The target was a type II toxin-antitoxin system RelE/ParE family toxin from an Anaerolineales bacterium.

Target sequence: MKAKILWLESALQDLEALSAKDIDLILRRVDLLSTFSFMGAPMLFDEWEGYRQLICGNQRVIYQVLEDGKIIEIAYIRHTCQHL

Starting nanobody, numbered sequentially rather than by an antibody scheme: EVQLQASGGGFVQPGGSLRLSCAASGYTGGVINVGWFRQAPGKEREFVSAINTLSGSLTYYADSVKGRFTISRDNSKNTVYLQMNSLRAEDTATYYCAPAILYGDVYDESDYGYWGQGTQVTVSS

Structure prediction before any mutation:
């Protein structure tokens, strides 16, 4: 069963600020989450409990797996050098 | 809310070419992909092509149109084009464009919404 990807407005704003190359890479990697929902690593900070991160080049995609794996919610995109 | 309007259909002979346009009205900030689908009378609507509205280089095609159709967008990201070359009788259909903001399967019409009026393409000698 493939999960559906839900892009929150915050993540869309983050994505729109990136280069076409970074956007292309992120979209291809995020597509894999529909099949491999847990391929991103759990985030270790308390304020990020329940979130996962998927590394896409110099960017990290911060997401949650919801509805027993039926929904992947993309919440933020942050540069890998940015403090979380 | 975005509304997409398909246009550019017409009558063409086999082997001919036609370019369809999909023009956005309203805010497009939440639209990740624009897809083209087609429906011939008595048949189910089928996927034709899609393009990412942010990247412009990430494109998708049904096997039946690969090498003949090319999807593109203008620099403003407000208009998506479908260049159809080497047209065949089986390409005859009403062509629709629609926005997708869900993304589990780019080929799945259930990830697309707000189906507008289509544009008729008729390929006949």
């Amino acid at each position: 069963m493939k999960a559906k990807i839900l892009w929150l407005e915050s993540a869309l704003q983050d994505l729109e600020a990136l280069s076409a190359k970074d956007i292309d890479l992120i979209l291809r990697r995020v597509d894999l989450l529909s099949t491999f929902s847990f391929m991103g690593a759990p985030m270790l900070f308390d304020e990020w409990e329940g979130y996962r991160q998927l590394i896409c080049g110099n960017q990290r995609v911060i997401y949650q797996v919801l509805e027993d794996g039926k929904i992947i919610e993309i919440a933020y995109i942050r540069h890998t050098c940015q403090h979380l | 809310e975005v509304q997409l309007q398909a246009s550019g259909g017409g009558f063409v002979q086999p082997g001919g070419s036609l370019r369809l346009s999909c023009a956005a009205s309203g805010y497009t900030g939440g639209v990740i992909n624009v897809g083209w689908f087609r429906q011939a009378p008595g048949k189910e609507r089928e996927f034709v092509s899609a393009i990412n509205t942010l990247s412009g280089s990430l494109t998708y095609y049904a096997d039946s149109v690969k090498g003949r159709f090319t999807i593109s967008r203008d620099n403003s990201k407000n208009t998506v084009y479908l260049q159809m070359n080497s047209l065949r009788a089986e390409d005859t259909a009403t062509y629709y464009c629609a926005p997708a903001i869900l993304y589990g399967d780019v080929y799945d019409e259930s990830d697309y919404g707000y189906w507008g009026q289509g544009t008729q393409v008729t390929v006949s000698s």

All structures and changes in binding were predicted by computation, and none was confirmed by measurement.

Trial 1 introduced I32V/L102W, shortening a side chain in the binder's CDR1 and enlarging one in CDR3. The starting design, which served as the baseline, had no reliable pose, so neither old residue had known contacts. With these substitutions, affinity was predicted to decrease. The variant could not be placed reliably either, leaving the loss unexplained, and it was discarded.

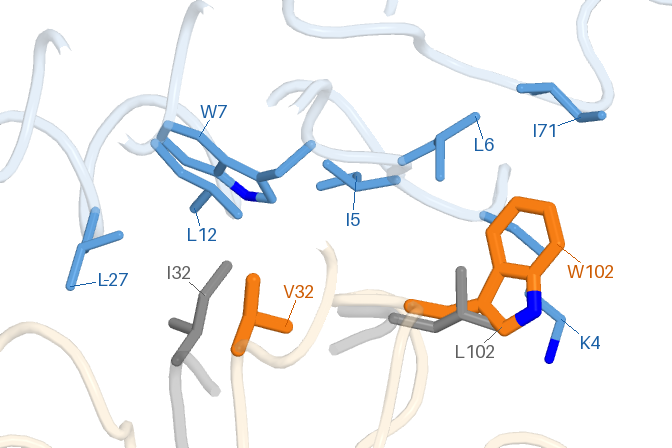
I32V/L102W near target Lys4, Leu6, Trp7, Leu12 and Leu27, with old side chains in gray, new ones in orange and target residues in blue. The close-ups each come from a single predicted structure, whose polar contacts are dashed; only those that persist from model to model count as bonds in the text.

Trial 2 made L54R/D111Q, adding a positive charge in CDR2 and removing a negative one from CDR3, again at positions without known contacts. Predicted binding was weaker. No dependable structure emerged to explain why, and the starting design remained the baseline.

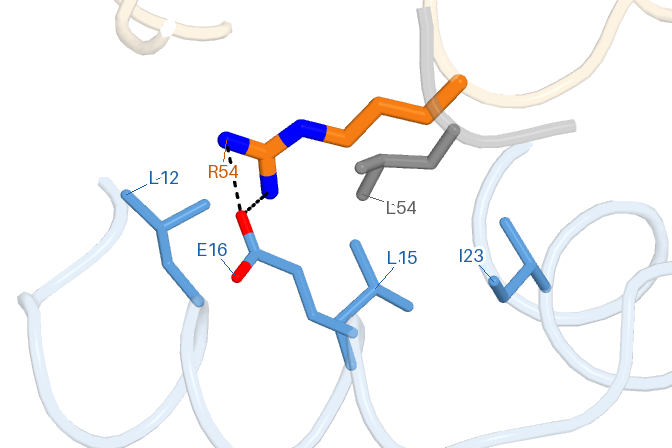
L54R beside target Leu12, Leu15, Glu16 and Ile23.

Trial 3 made L54Y/I101V, replacing two aliphatic residues whose partners were unknown. Per the model, binding moved upward, and the variant became the baseline. The complex now had a credible pose, in which binder Tyr54 lay against Leu12, Leu15 and Glu16 of a target helix and hydrogen-bonded to Glu16. Binder Val101 made no consistent contact. Tyrosine plausibly suited this site by offering a ring to the leucines and a hydroxyl to the acid, although the two substitutions were not tested separately.

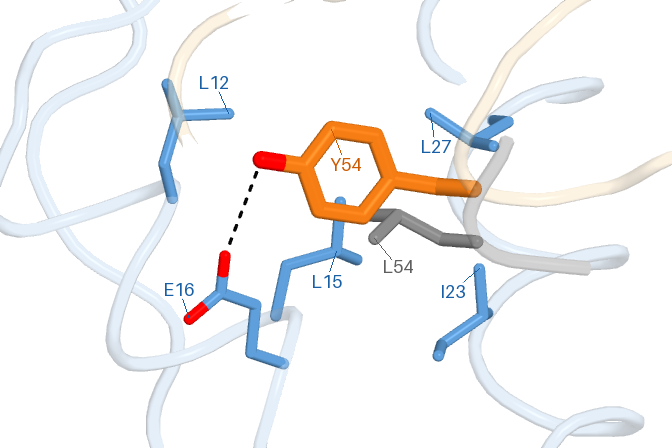
L54Y beside target Leu12, Leu15, Glu16, Ile23 and Leu27.

Trial 4 made S55W/Y103W. Binder Ser55 had hydrogen-bonded to target Asp24, while Tyr103 had grazed target Lys4 and Ile5. The variant was expected to bind far more weakly than the baseline and was dropped. Its pose was uncertain. Tryptophan may have cost the serine's hydrogen bond or been too bulky at either site.

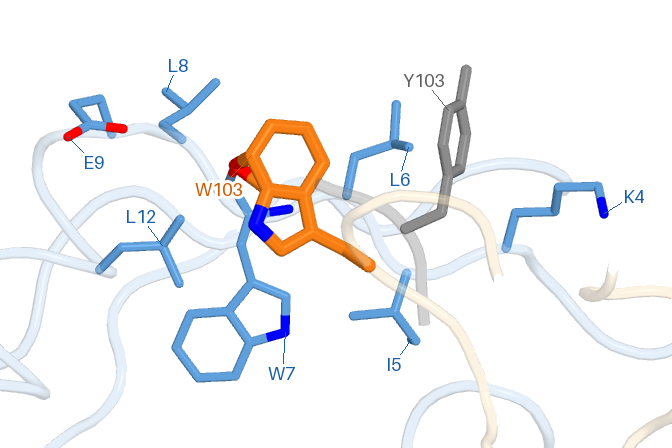
Y103W near target Lys4 through Glu9 and Leu12.

Trial 5 made L102P/S110D in CDR3, where Leu102 had rested on target Leu6 and Ser110 had lightly touched target Lys4. When modeled, the pair appeared to impair binding and was not kept. No trustworthy pose remained. Proline restricts the backbone and lacks an amide hydrogen, which could be awkward beside a target strand, but the aspartate may also have contributed.

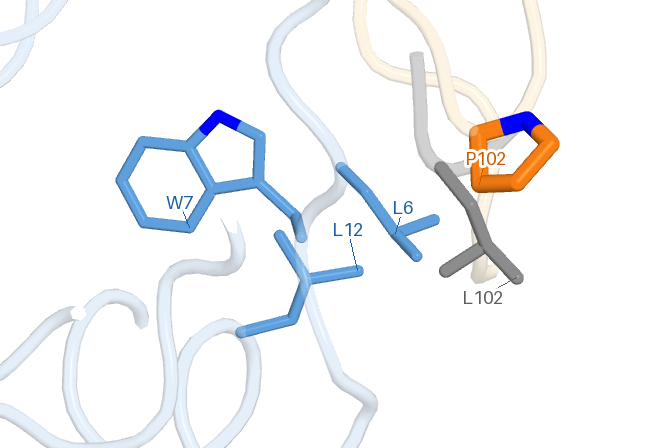
L102P near target Leu6, Trp7 and Leu12.

Trial 6 made S57D, at a CDR2 serine that had hydrogen-bonded to target Asp24 and Arg28. The change seemed to hurt predicted binding, so serine stayed. The new contacts could not be established. A hydroxyl can partner both an acid and a base, whereas a carboxylate would probably be repelled by Asp24 even if Arg28 attracted it.

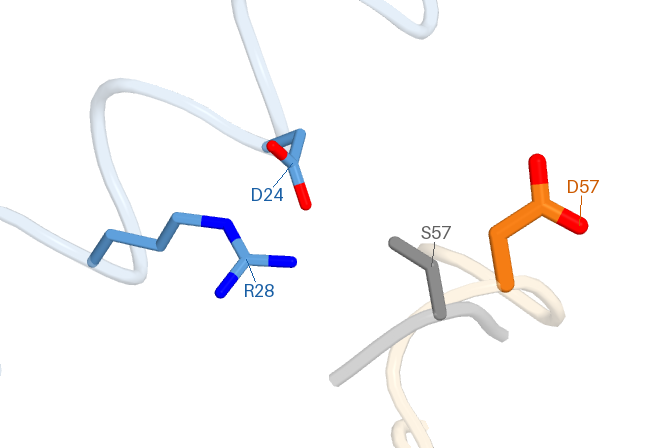
S57D beside target Asp24 and Arg28.

Trial 7 made Y54G, removing the side chain that had covered target Leu12 and Leu15 and bonded to Glu16. With glycine there, affinity was predicted to fall sharply, and tyrosine was retained. The binder no longer had a well-defined placement. This single substitution suggested that the tyrosine mattered greatly, although added loop flexibility may have compounded the loss of packing.

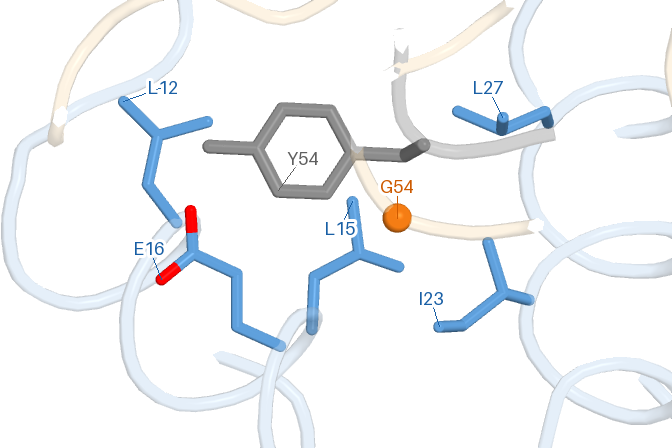
Y54G beside target Leu12, Leu15, Glu16, Ile23 and Leu27.

Trial 8 made Y54T, exchanging the same helix-contacting tyrosine for a smaller residue with a hydroxyl. Computed binding was much weaker, and the baseline stood. The pose was again unresolved. A hydroxyl alone was apparently insufficient, perhaps because threonine had neither the ring's reach nor its broad surface.

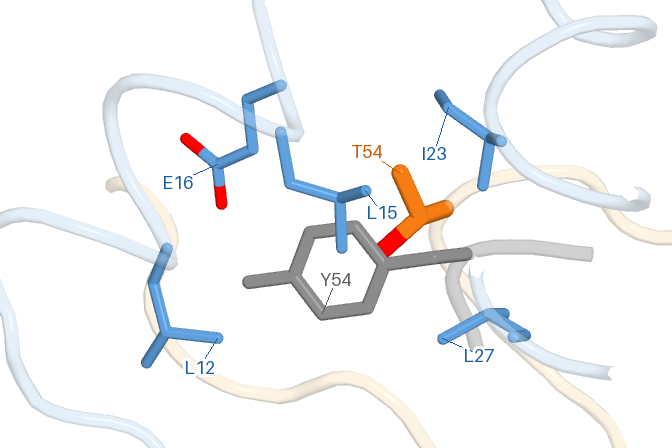
Y54T near target Leu12, Leu15, Glu16, Ile23 and Leu27.

Trial 9 made N52V in CDR2, where Asn52 had only brushed target Leu27. Per the model, binding moved steeply downward, and asparagine was kept. The variant had no reliable pose, and so faint an original contact did not explain the loss. Asparagine may have supported the loop's shape in a way that the branched, nonpolar valine could not.

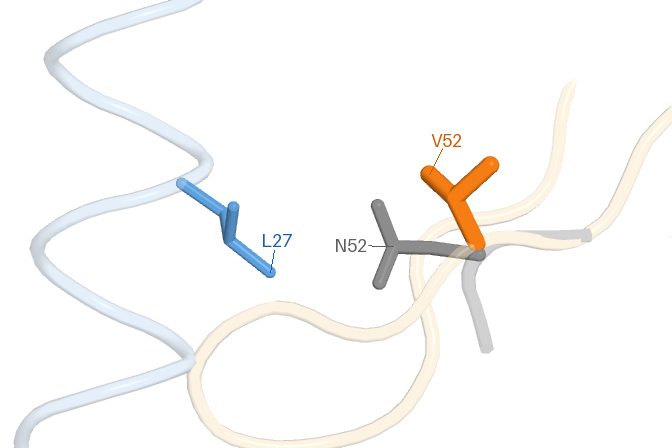
N52V near target Leu27, with the variant laid onto the earlier design's pose.

Trial 10 made Y54R/D105S. Binder Tyr54 had contacted target Leu12, Leu15 and Glu16, while Asp105 had just reached target Lys4. The variant was expected to bind more weakly than the baseline and was set aside. Although arginine could in principle pair with Glu16, no dependable pose supported such a bridge, and this trial could not apportion the loss between the substitutions.

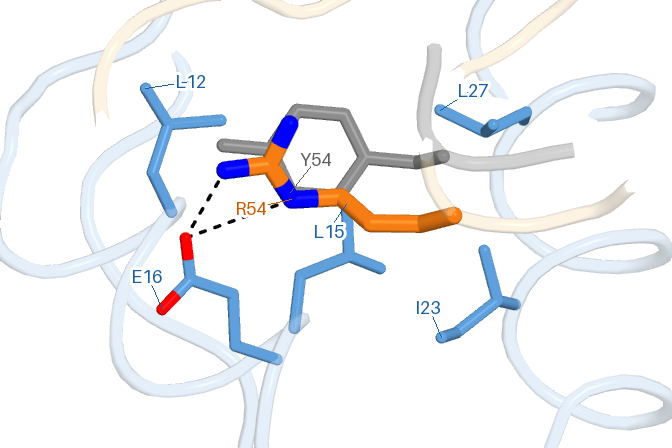
Y54R beside target Leu12, Leu15, Glu16, Ile23 and Leu27.

Trial 11 made Y54R alone, replacing the ring on the target helix while leaving binder Asp105 in place. As modeled, it appeared to impair binding severely and was rejected. Its contacts were uncertain, but a flexible, charged side chain was probably a poor cover for the target's leucines. The milder loss in trial 10 hinted that D105S had offset some of the damage, for reasons the structures did not reveal.

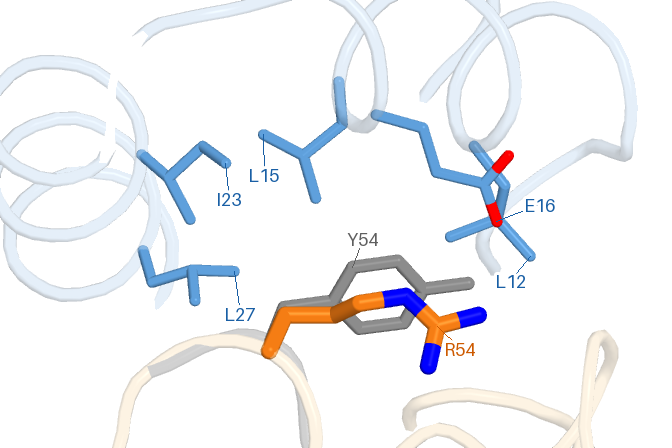
Y54R laid onto the earlier design's pose, near target Leu12, Leu15, Glu16, Ile23 and Leu27.

Trial 12 made G29F, at a CDR1 glycine with no persistent target contact. In the prediction, the change seemed to help, and it entered the baseline. Phe29 lay across target Glu9, Leu12, Gln13 and Glu16, along one face of the helix. Elsewhere, binder Tyr103 gained packing against target Leu6, and binder Tyr54 lost its hydrogen bond to Glu16. Burying the leucine and the carbon portions of its polar neighbors probably helped outweigh that lost bond.

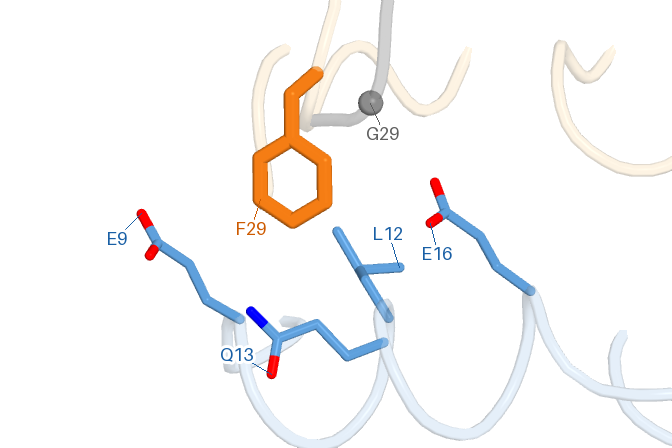
G29F beside target Glu9, Leu12, Gln13 and Glu16.

Trial 13 made Y54R/Y103F. Binder Tyr54 had packed against target Leu12, Leu15 and Glu16, and Tyr103 against target Lys4 and Leu6. With both replaced, affinity was predicted to decrease greatly, and the pair was discarded. No convincing pose was found. Arginine at position 54 had already been costly on its own, making it the likelier cause and leaving the effect of Y103F unknown.

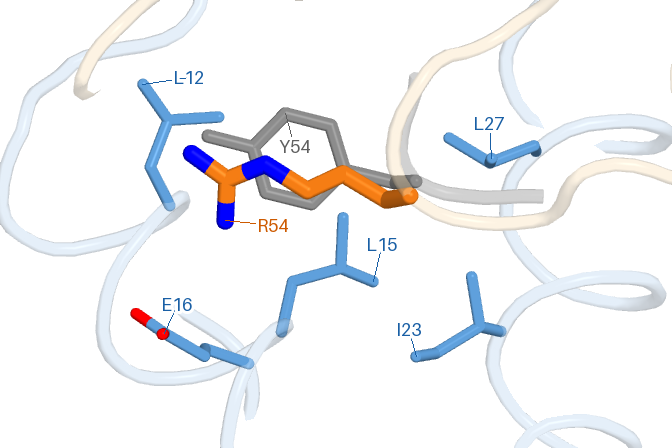
Y54R near target Leu12, Leu15, Glu16, Ile23 and Leu27.

Trial 14 made G30R in CDR1, where Gly30 had made glancing contact with target Leu12. Predicted binding was weaker, so glycine remained. Arg30 formed salt bridges with target Glu9 and Glu16 and packed against Glu9, Leu12 and Gln13. However, binder Phe29 lost its packing on Leu12 and Gln13, and binder Ile32 also came away from Leu12. The arginine seemingly competed with its neighbors for the same surface, and its salt bridges did not repay the packing it displaced.

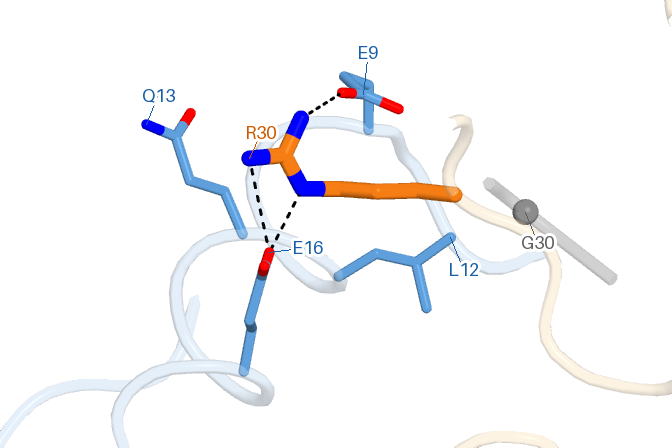
G30R beside target Glu9, Leu12, Gln13 and Glu16.

Trial 15 made F29L, replacing the ring that had spanned target Glu9, Leu12, Gln13 and Glu16. Per the model, binding moved downward, and phenylalanine was retained. Leu29 reached only Glu9 and Leu12. In CDR3, Leu102 took over packing on target Leu6 from Tyr103 but lost a backbone hydrogen bond to target Trp7, and Asp108 lost a salt bridge to target Lys4. Leucine was probably too small to cover the helix face, with consequences extending to the strand.

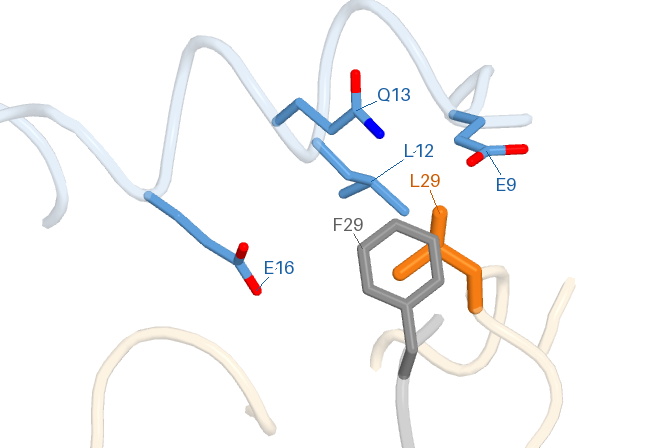
F29L beside target Glu9, Leu12, Gln13 and Glu16.

Trial 16 made L102F, at a residue whose backbone had hydrogen-bonded to that of target Trp7. The variant was expected to bind more strongly than the baseline and replaced it. Phe102 preserved the backbone bond and added packing against target Glu9 and Leu12. The larger side chain apparently let one residue hold the strand through its main chain and the helix through its ring.

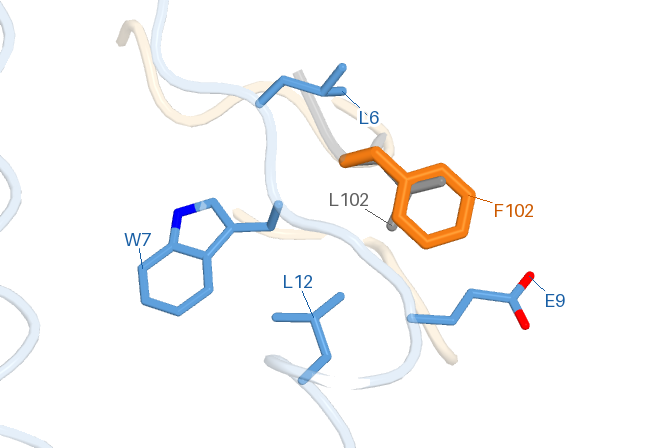
L102F near target Leu6, Trp7, Glu9 and Leu12.

Trial 17 applied G30R to this baseline, in which Gly30 still only skimmed target Leu12. The modeled substitution appeared to impair binding greatly and was not adopted. Arg30 formed a salt bridge with target Glu16, and the pose shifted. Binder Phe102 gained packing on target Lys4 and Leu6, and Tyr103 gained a backbone hydrogen bond to target Ile5, but Phe29 lost its packing on target Glu9, Leu12 and Gln13. As in trial 14, the new contacts probably failed to compensate for dislodging Phe29.

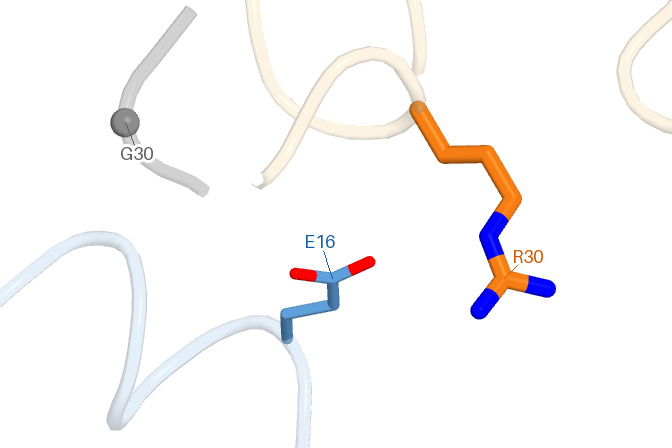
G30R near target Glu16, with the old binder laid onto the new pose.

Trial 18 made Y103F/V106P in CDR3. Tyr103 had leaned on target Leu6, whereas Val106 had no regular partner. The change seemed to help computed binding, and both substitutions were carried forward. Phe103 packed against target Lys4 and Leu6, while Pro106 made no lasting contact. Binder Asp105 also gained a salt bridge to target Lys2, and Ser110 a hydrogen bond to target Lys4. Removing the hydroxyl may have seated the ring better, or proline may have shaped the loop, but their contributions could not be separated.

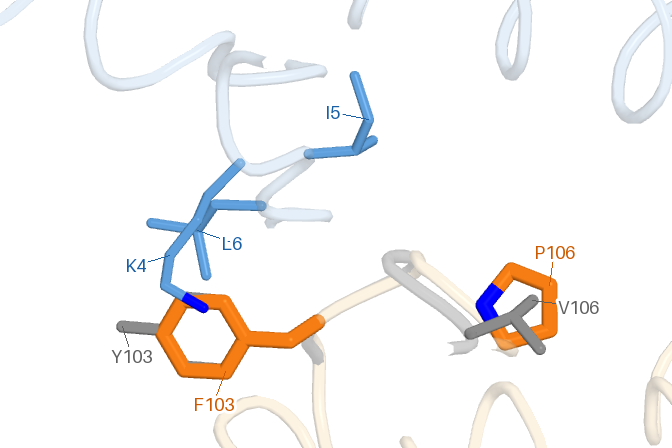
Y103F/V106P with target Lys4, Ile5 and Leu6.

Trial 19 made G56P/G113D, replacing glycines in CDR2 and CDR3 that had no consistent contact with the target. With these substitutions, affinity was predicted to increase, and the variant became the baseline. Neither new residue engaged the target steadily, although binder Ser55 gained packing against target Asp24. The contacts explained little, but either substitution might have restricted its loop toward the bound shape.

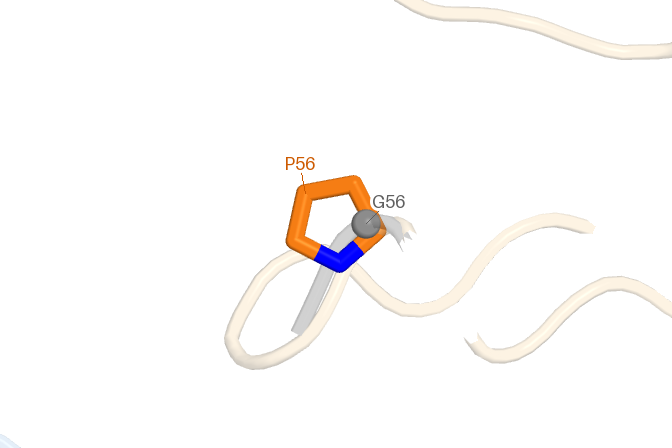
G56P, with no target residue close enough to be drawn.

The best design overall was that of trial 19, carrying G29F/L54Y/G56P/I101V/L102F/Y103F/V106P/G113D. It had a confidently modeled interface and was predicted to bind far better than the starting nanobody.

Final sequence: EVQLQASGGGFVQPGGSLRLSCAASGYTFGVINVGWFRQAPGKEREFVSAINTYSPSLTYYADSVKGRFTISRDNSKNTVYLQMNSLRAEDTATYYCAPAVFFGDPYDESDYDYWGQGTQVTVSS

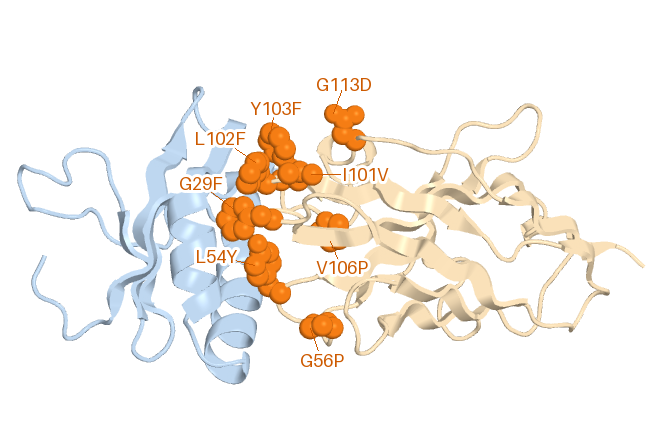
The whole final complex, with the target in pale blue, the binder in pale orange and side chains that differ from the start as orange spheres.

The predictions favored a binder that covered the target helix around Leu12 with aromatic side chains. Binder Phe29, Tyr54 and Phe102 converged there, joined by Ile32, which also touched target Trp7. Phenylalanine was preferred to leucine at positions 29 and 102, and tyrosine was strongly preferred to glycine, threonine or arginine at position 54. On the neighboring target helix, the favored design used small hydroxyl residues, Ser55 and Ser57, to bond to target Asp24, while binder Leu58 lay against target Leu27 and Arg28.

Along the target strand, the predictions favored backbone pairing supported by ring packing and complementary charge. The main chains of binder Phe102 and Gly104 bonded to target Trp7 and Ile5, respectively, and binder Phe103 covered target Lys4 and Leu6. Binder Asp105 paired with target Lys2, while Asp108, Ser110 and Asp111 engaged target Lys4. Prolines were accommodated at binder positions 56 and 106, outside the direct contacts, each as part of a favorable pair.

The predictions argued against losing the ring at binder position 29 or 54, and against arginine at 30, valine at 52 or aspartate at 57. Tryptophan at 55, 102 or 103 and proline at 102 appeared only in unfavorable pairs, so the case against each was less certain. Additional salt bridges were not favored when they came at the expense of aromatic packing on the helix.